# Side-chain chemistry at the surface of a helical bundle

A binder for this site must cover nonpolar patches on a helical surface while accommodating the charged and polar groups between them. Burying hydrocarbon is favorable, but shielding a polar group from water is costly unless it finds a new partner. The target is a four helix bundle protein from a Deltaproteobacteria bacterium, and the binder is an 88-residue minibinder.

Target sequence: MIKGFIAYDLALELHHKAEALELKHHVKDQLTRATLSVALNLAEGSGKPSHPEKRRFYAIAFGSIREVQAIFQLMRIQDKKLIDKADHVAACLYRLVYKPAA

Starting binder: DKIVEFIEKLYKNQPEKVKKSVIKQVKKMNLFKNFDINDIKQLQAAILLILGLFIKEAVKVLDAEDFSAEDFKKIEKEFNKELKKVLQ

This is the structural model for those sequences.
């Protein structure tokens, strides 16, 4: 567990909630692979020593969260808490990817 | 295929390697079988997915070790420019 990294905690919760959704098998498989990719790439980026290296992984995670959001739109998911959680993860990733060099 | 045509228009000024990879991924997902650009939910989903996949595949496919925030802003800006043309 990566303590003090709110984006990772949110991504992991999102992944677990995605695993519990009742969806057609191939859609659920695509969704859960994307939610896992978000969490794993956040974890990988957090362990990198430089902002350029971190940004590489956060960009991959950002692409994956957009995939999750797109699936929610297409499947017309009505769980507002779940949608808001994905939106929150996306906002965190946007900031991580577009953060100016320190 | 309507979704592929949409992607081709949006990616006309982007690296061919990235475009082909994005198209391959979208086809594999099979989420846009009867893509209707006039359906706001489908359009919004397509835009989200295509931009997200472009960023992800660009990082994976290109030697992008030193991707800066400016590089990602350029990608987003060019994508939005092409999107405006497509939606005219």
């Amino acid at each position: 567990m990566i303590k003090g990294f709110i984006a990772y905690d949110l991504a992991l919760e999102l992944h677990h909630k995605a695993e519990a959704l009742e969806l057609k098998h191939h859609v659920k498989d695509q969704l859960t692979r994307a939610t896992l990719s978000v969490a794993l790439n956040l974890a990988e980026g957090s362990g990198k020593p430089s902002h350029p290296e971190k940004r590489r992984f956060y960009a991959i995670a950002f692409g994956s969260i957009r995939e999750v959001q797109a699936i929610f739109q297409l499947m017309r998911i009505q769980d507002k808490k779940l949608i808001d959680k994905a939106d929150h993860v996306a906002a965190c990733l946007y900031r991580l990817v577009y953060k100016p060099a320190a | 295929d309507k979704i592929v045509e949409f992607i081709e228009k949006l990616y006309k000024n982007q690296p061919e390697k990235v475009k082909k990879s994005v198209i391959k991924q979208v086809k594999k997902m099979n989420l846009f079988k009867n893509f209707d650009i006039n359906d706001i939910k489908q359009l919004q989903a397509a835009i989200l997915l295509i931009l997200g996949l472009f960023i992800k595949e660009a990082v994976k496919v290109l030697d992008a070790e030193d991707f800066s925030a400016e590089d990602f802003k350029k990608i987003e800006k060019e994508f939005n420019k092409e999107l405006k043309k497509v939606l005219q």

All structures and outcomes described here are computed, and none comes from a binding measurement.

Initially, the binder's helix 3 lies along the target from R56 to L74, and its helix 4 meets target V97 and Y98. Each round makes replacements in the working design, the best binder so far, and is compared with it.

## Round 1: K73L

With K73L, in binder helix 4, the modelled interface is no better or worse. Leucine rests against target Y98 as lysine did, suggesting that this contact needs hydrocarbon more than charge. The working design keeps K73.

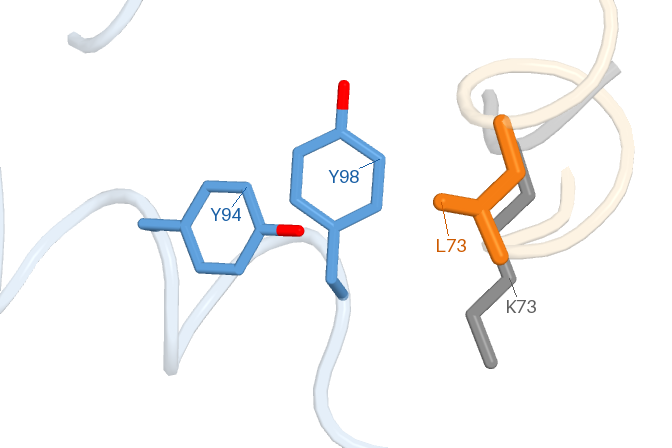
K73L beside target Y94 and Y98, with the old side chain in gray, the new one in orange and target residues in blue. Only one of the repeated predictions is pictured each time, with dashes for its possible hydrogen bonds; some don't hold up in repeat predictions, and the text doesn't count them.

## Round 2: S68I and K73E

S68I, in the loop before helix 4, is combined with K73E, and the modelled interface deteriorates sharply. Position 68 still only grazes target R55, and E73 still meets Y98, but binder K56 loses its hydrogen bond to target S64. The bulkier loop residue or the charge reversal may shift the binder; their effects cannot be separated. Both are discarded.

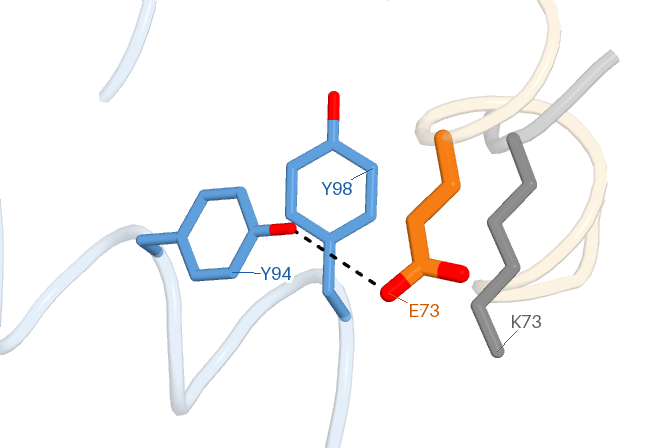
K73E with target Y94 and Y98.

## Round 3: K41N and L51H

The binder carrying K41N and L51H, both in helix 3, is predicted to bind better. Whereas K41 only brushed target Q73, N41 hydrogen-bonds to its side chain and backbone and lies against R76. A short, neutral amide can both donate and accept hydrogen bonds, and brings no positive charge toward the arginine.

L51 had no lasting contact, while H51 meets target F62 and hydrogen-bonds to Y98, as suits a polar ring. Binder Q44 also reaches target Q73, although K56 loses its salt bridge to target E67 in this model. Either replacement could account for the gain, and both enter the working design.

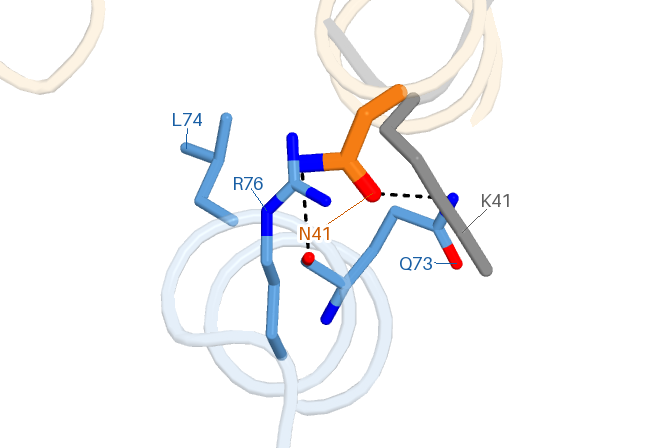
K41N with target Q73, L74 and R76.

## Round 4: A58K

The modelled interface improves with A58K in helix 3. Neither residue has a persistent target contact, so the effect is presumably indirect. Elsewhere, binder L31 leaves target L74 for V27 and I71, and the backbone of binder N30 hydrogen-bonds to target H26. K58 is carried forward.

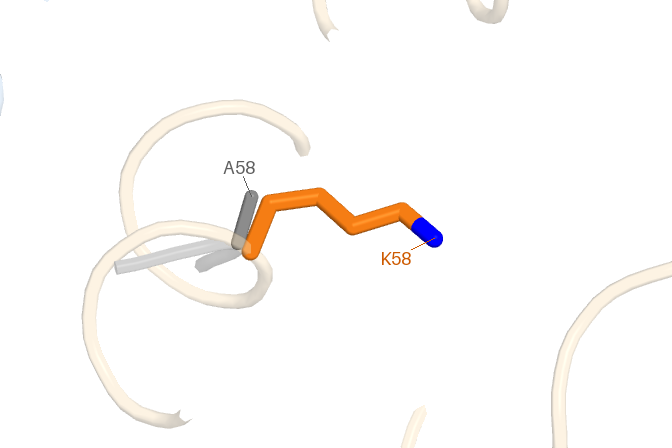
A58K, with no target residue close enough to draw.

## Round 5: M29P and F67V

M29P in helix 2 and F67V in the loop after helix 3 give a design predicted to bind worse. P29 retains methionine's contact with target Q30 and adds a backbone hydrogen bond to H26. V67 keeps phenylalanine's contacts with target R55 and R56 and gains a backbone bond to P52, but no longer reaches A59. Lost nonpolar coverage or helix strain from proline may outweigh the new bonds. Neither replacement is kept.

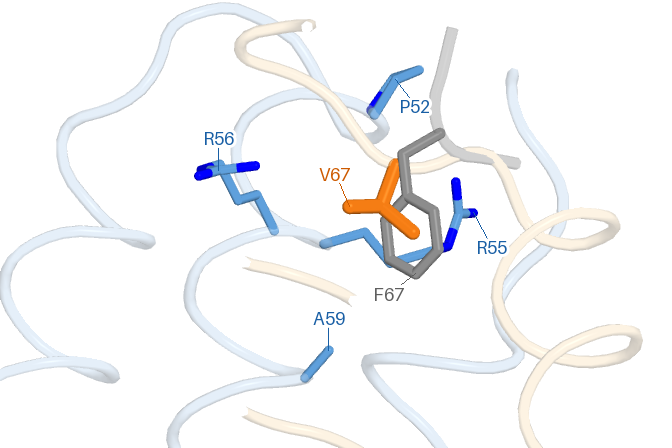
F67V with target P52, R55, R56 and A59.

## Round 6: K74E

K74E, in helix 4, leaves predicted binding about the same. Neither side chain engages the target, which probably explains why reversing the charge matters so little. K74 stays.

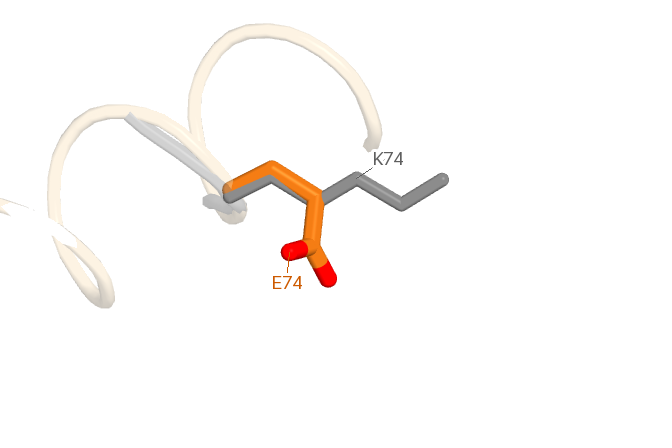
K74E, with no target residue within drawing range.

## Round 7: S68T

After the loop replacement S68T, the modelled interface is essentially unchanged. Threonine preserves the hydroxyl and, like serine, only skims target R55. Its tolerance of branching here does not settle which replacement caused the loss in round 2. S68 is retained.

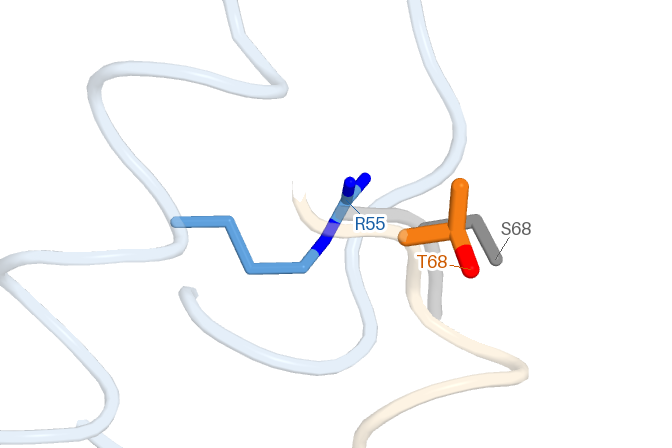
S68T beside target R55.

## Round 8: V61L

Predicted binding holds level with V61L in helix 3. Valine makes no lasting contact with the target, and the longer leucine finds none either. The working design keeps V61.

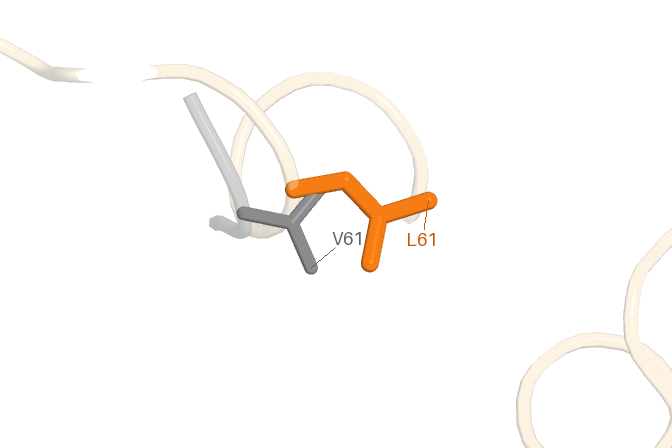
V61L, with no target residue near enough to show.

## Round 9: K28E

K28E, in helix 2, makes no appreciable difference to the modelled interface. Lysine sat near the like-charged target R33, but glutamate forms no salt bridge there and merely brushes Q30. The repulsion was probably weak, and K28 remains.

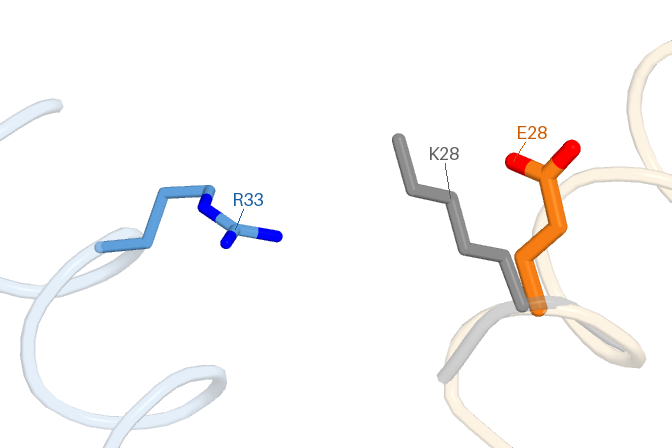
K28E with target R33.

## Round 10: M29K and V59F

When M29K in helix 2 accompanies V59F in helix 3, the modelled interface deteriorates. K29 trades methionine's side-chain contact with target Q30 for a backbone hydrogen bond and adds a salt bridge to E67. V59 lay against target R56 and I60, with a backbone bond to R56; F59 instead reaches R55, A59, V97 and Y98.

The ring may crowd a patch already served by binder F67 and F72, although a cost from losing methionine is also possible. The pair is dropped.

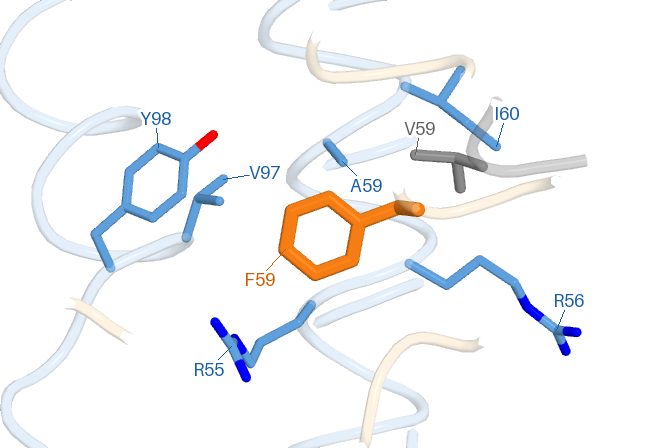
V59F with target R55, R56, A59, I60, V97 and Y98.

## Round 11: N41D and G52H

With N41D and G52H, both in helix 3, the binder is predicted to bind far worse. D41 keeps a hydrogen bond to target Q73 and forms a salt bridge with R76, but loses asparagine's bond to the Q73 backbone, since a carboxylate cannot donate one.

G52 lay lightly against target G63 and R66; H52 hydrogen-bonds to E67 and the backbone of G63 and S64. Meanwhile, binder K56 loses its bond to S64, and L31 leaves V27 and I71. A ring in glycine's place may wedge the helices apart, though its effect is not isolated. Neither replacement is adopted.

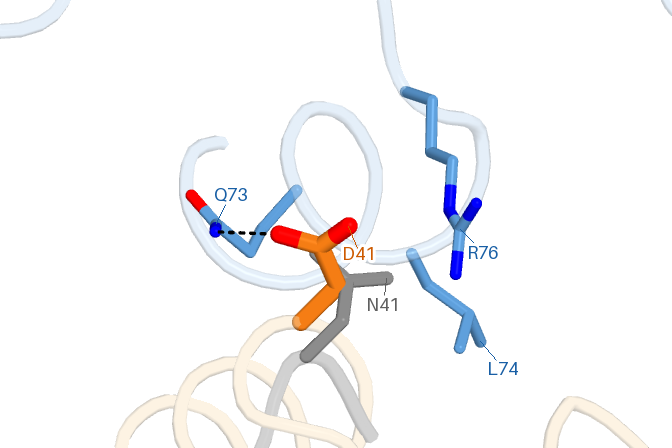
N41D with target Q73, L74 and R76.

## Round 12: F72Y

F72Y, in helix 4, is predicted to bind about as well as the working design. Tyrosine maintains the contacts with target A59, V97 and Y98 while exchanging F62 for R55. Either aromatic ring appears to cover this patch adequately, and F72 stays.

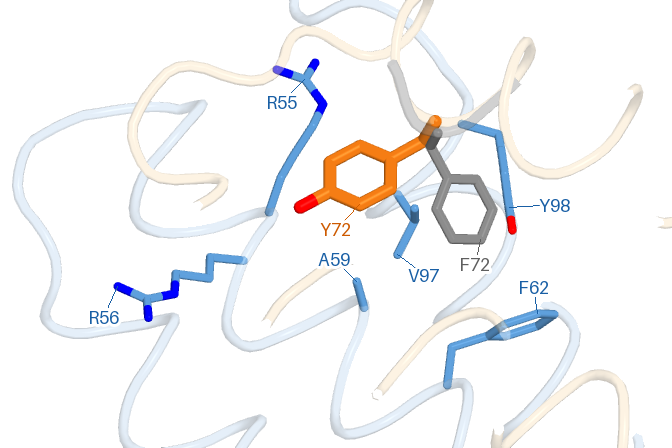
F72Y with target R55, R56, A59, F62, V97 and Y98.

## Round 13: E76V

The modelled interface neither gains nor loses from E76V in helix 4. Glutamate by now only grazes target Y98, as does valine, so its earlier hydrogen bond there seems dispensable. E76 is left in place.

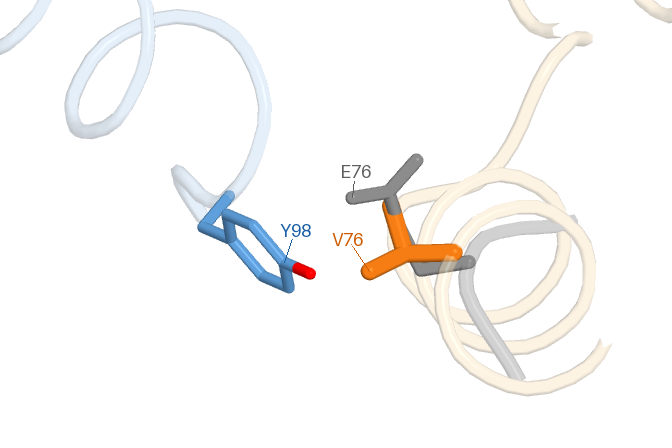
E76V beside target Y98.

## Round 14: E65G

With E65G, in the loop after helix 3, predicted binding remains much the same. Removing the side chain sacrifices only a marginal contact with target P52, which neighboring binder D66 now meets. E65 is kept.

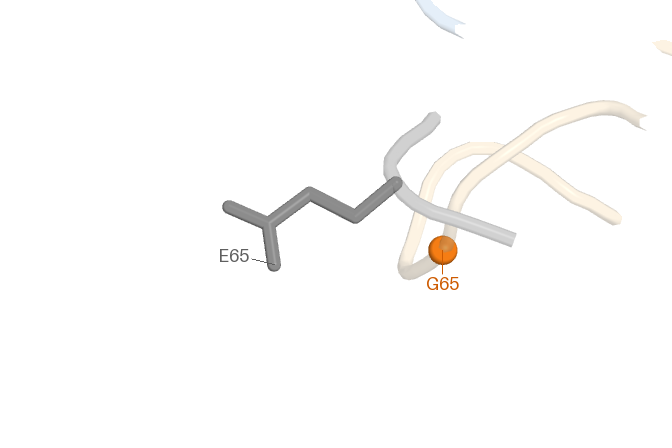
E65G, with the old binder laid onto the new pose and no target residue close enough to draw.

## Round 15: Y11L

Y11L, in helix 1, improves the modelled interface. Neither residue has a lasting target contact, although binder L53 now lies against target E67. Leucine may alter the binder's internal packing, but the contacts do not establish a cause. L11 joins the working design.

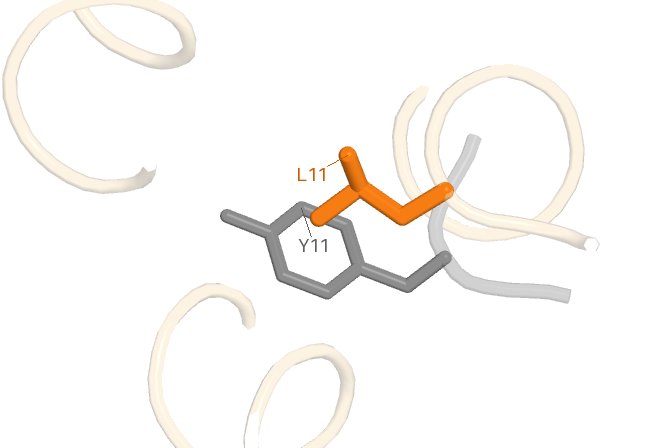
Y11L, with no target residue within drawing range.

## Round 16: F32M and L48K

Combining F32M, in the loop after helix 2, with L48K in helix 3 leaves the modelled interface about as good as before. Methionine takes over the nonpolar contact with target L74. Lysine preserves leucine's contacts with target Q69 and A70, reaches R66 and hydrogen-bonds to Q73, while binder Q44 loses contact with Q73. Its long hydrocarbon stem plausibly substitutes for leucine. Neither replacement is retained.

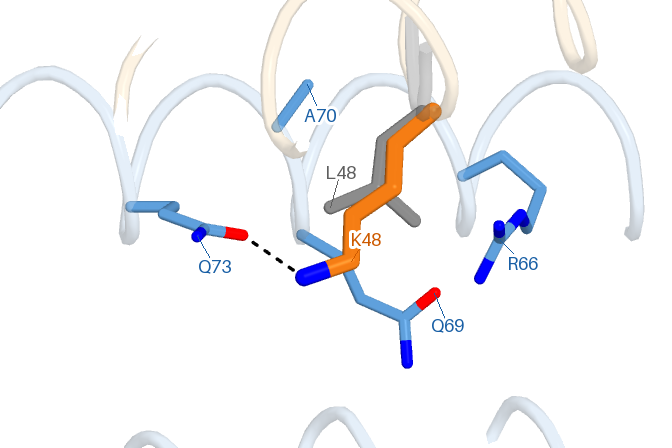
L48K with target R66, Q69, A70 and Q73.

## Round 17: N41E and F72V

N41E in helix 3, together with F72V in helix 4, is predicted to bind worse. E41 forms a salt bridge with target R76, but asparagine's side-chain bonds to Q73 give way to one from the binder backbone. V72 still meets target V97 and Y98 and picks up R55, yet loses A59 and F62. Poorer hydrogen bonding, reduced nonpolar coverage or both could be responsible. N41 and F72 remain.

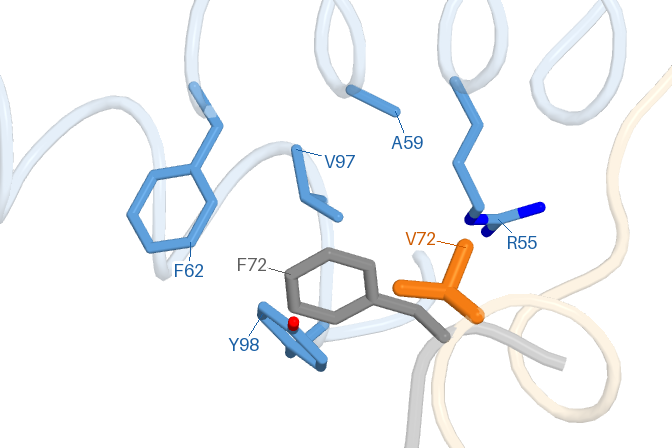
F72V with target R55, A59, F62, V97 and Y98.

## Round 18: A64V

A64V, in the loop after helix 3, has little effect on predicted binding. Despite its added bulk, valine only skims target R56, as alanine did. A64 stays.

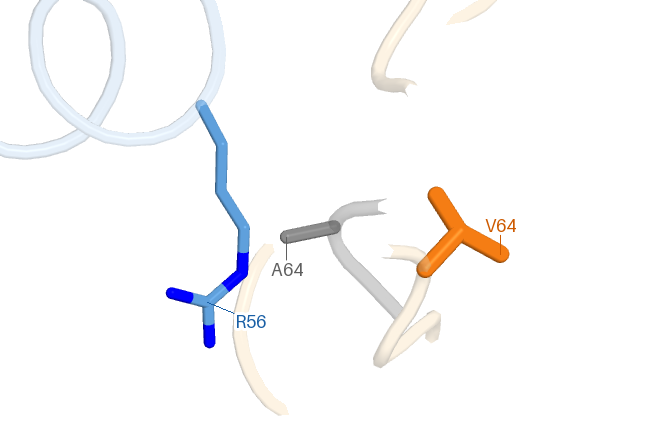
A64V beside target R56.

## What the target asks of a binder

The best design overall comes from round 15 and carries Y11L, K41N, L51H and A58K. It is predicted to bind far better than the starting binder, and its interface is modelled with confidence.

Final binder: DKIVEFIEKLLKNQPEKVKKSVIKQVKKMNLFKNFDINDINQLQAAILLIHGLFIKEKVKVLDAEDFSAEDFKKIEKEFNKELKKVLQ

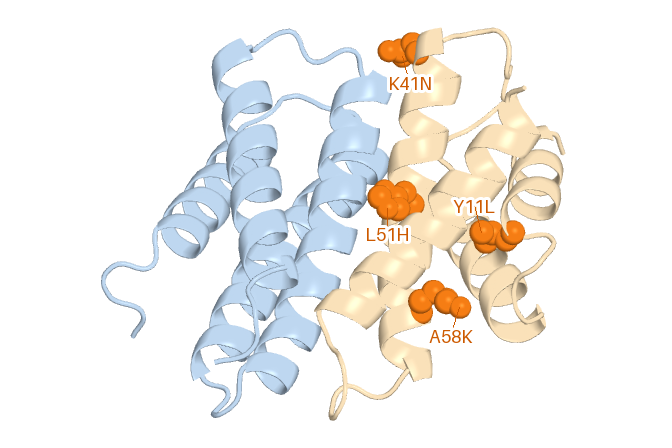
The final complex, with the target in pale blue, the binder in pale orange and side chains that differ from the start as orange spheres.

The predictions favor a largely nonpolar face on binder helix 3, with A45, L48, L49, L53, I55 and V59 lying along the target from R56 to L74. Binder M29, L31 and F32 cover target Q30, I71 and L74. At the other end, aromatic rings appear to suit binder position 67, against target R55, R56 and A59, and position 72, against A59, F62, V97 and Y98. Position 73 accepts lysine or leucine beside target Y98.

The favored polar contacts come from the amides of binder N41 and Q44 at target Q73, and from binder K56 at target S64 and E67. H51 arrived with N41, but its contacts do not persist in the final model. Binder L11 and K58 are favored without directly engaging the target.

The predictions argue for caution with acids at binder position 41, bulk at 52 or 59, valine at 67 or 72, proline or lysine at 29, and I68 combined with E73. Each was disfavored only as part of a pair, so individual blame is uncertain. In several of those pairs, new hydrogen bonds or salt bridges accompanied worse predicted binding, which suggests that added polar contacts should be sought without disturbing the existing fit.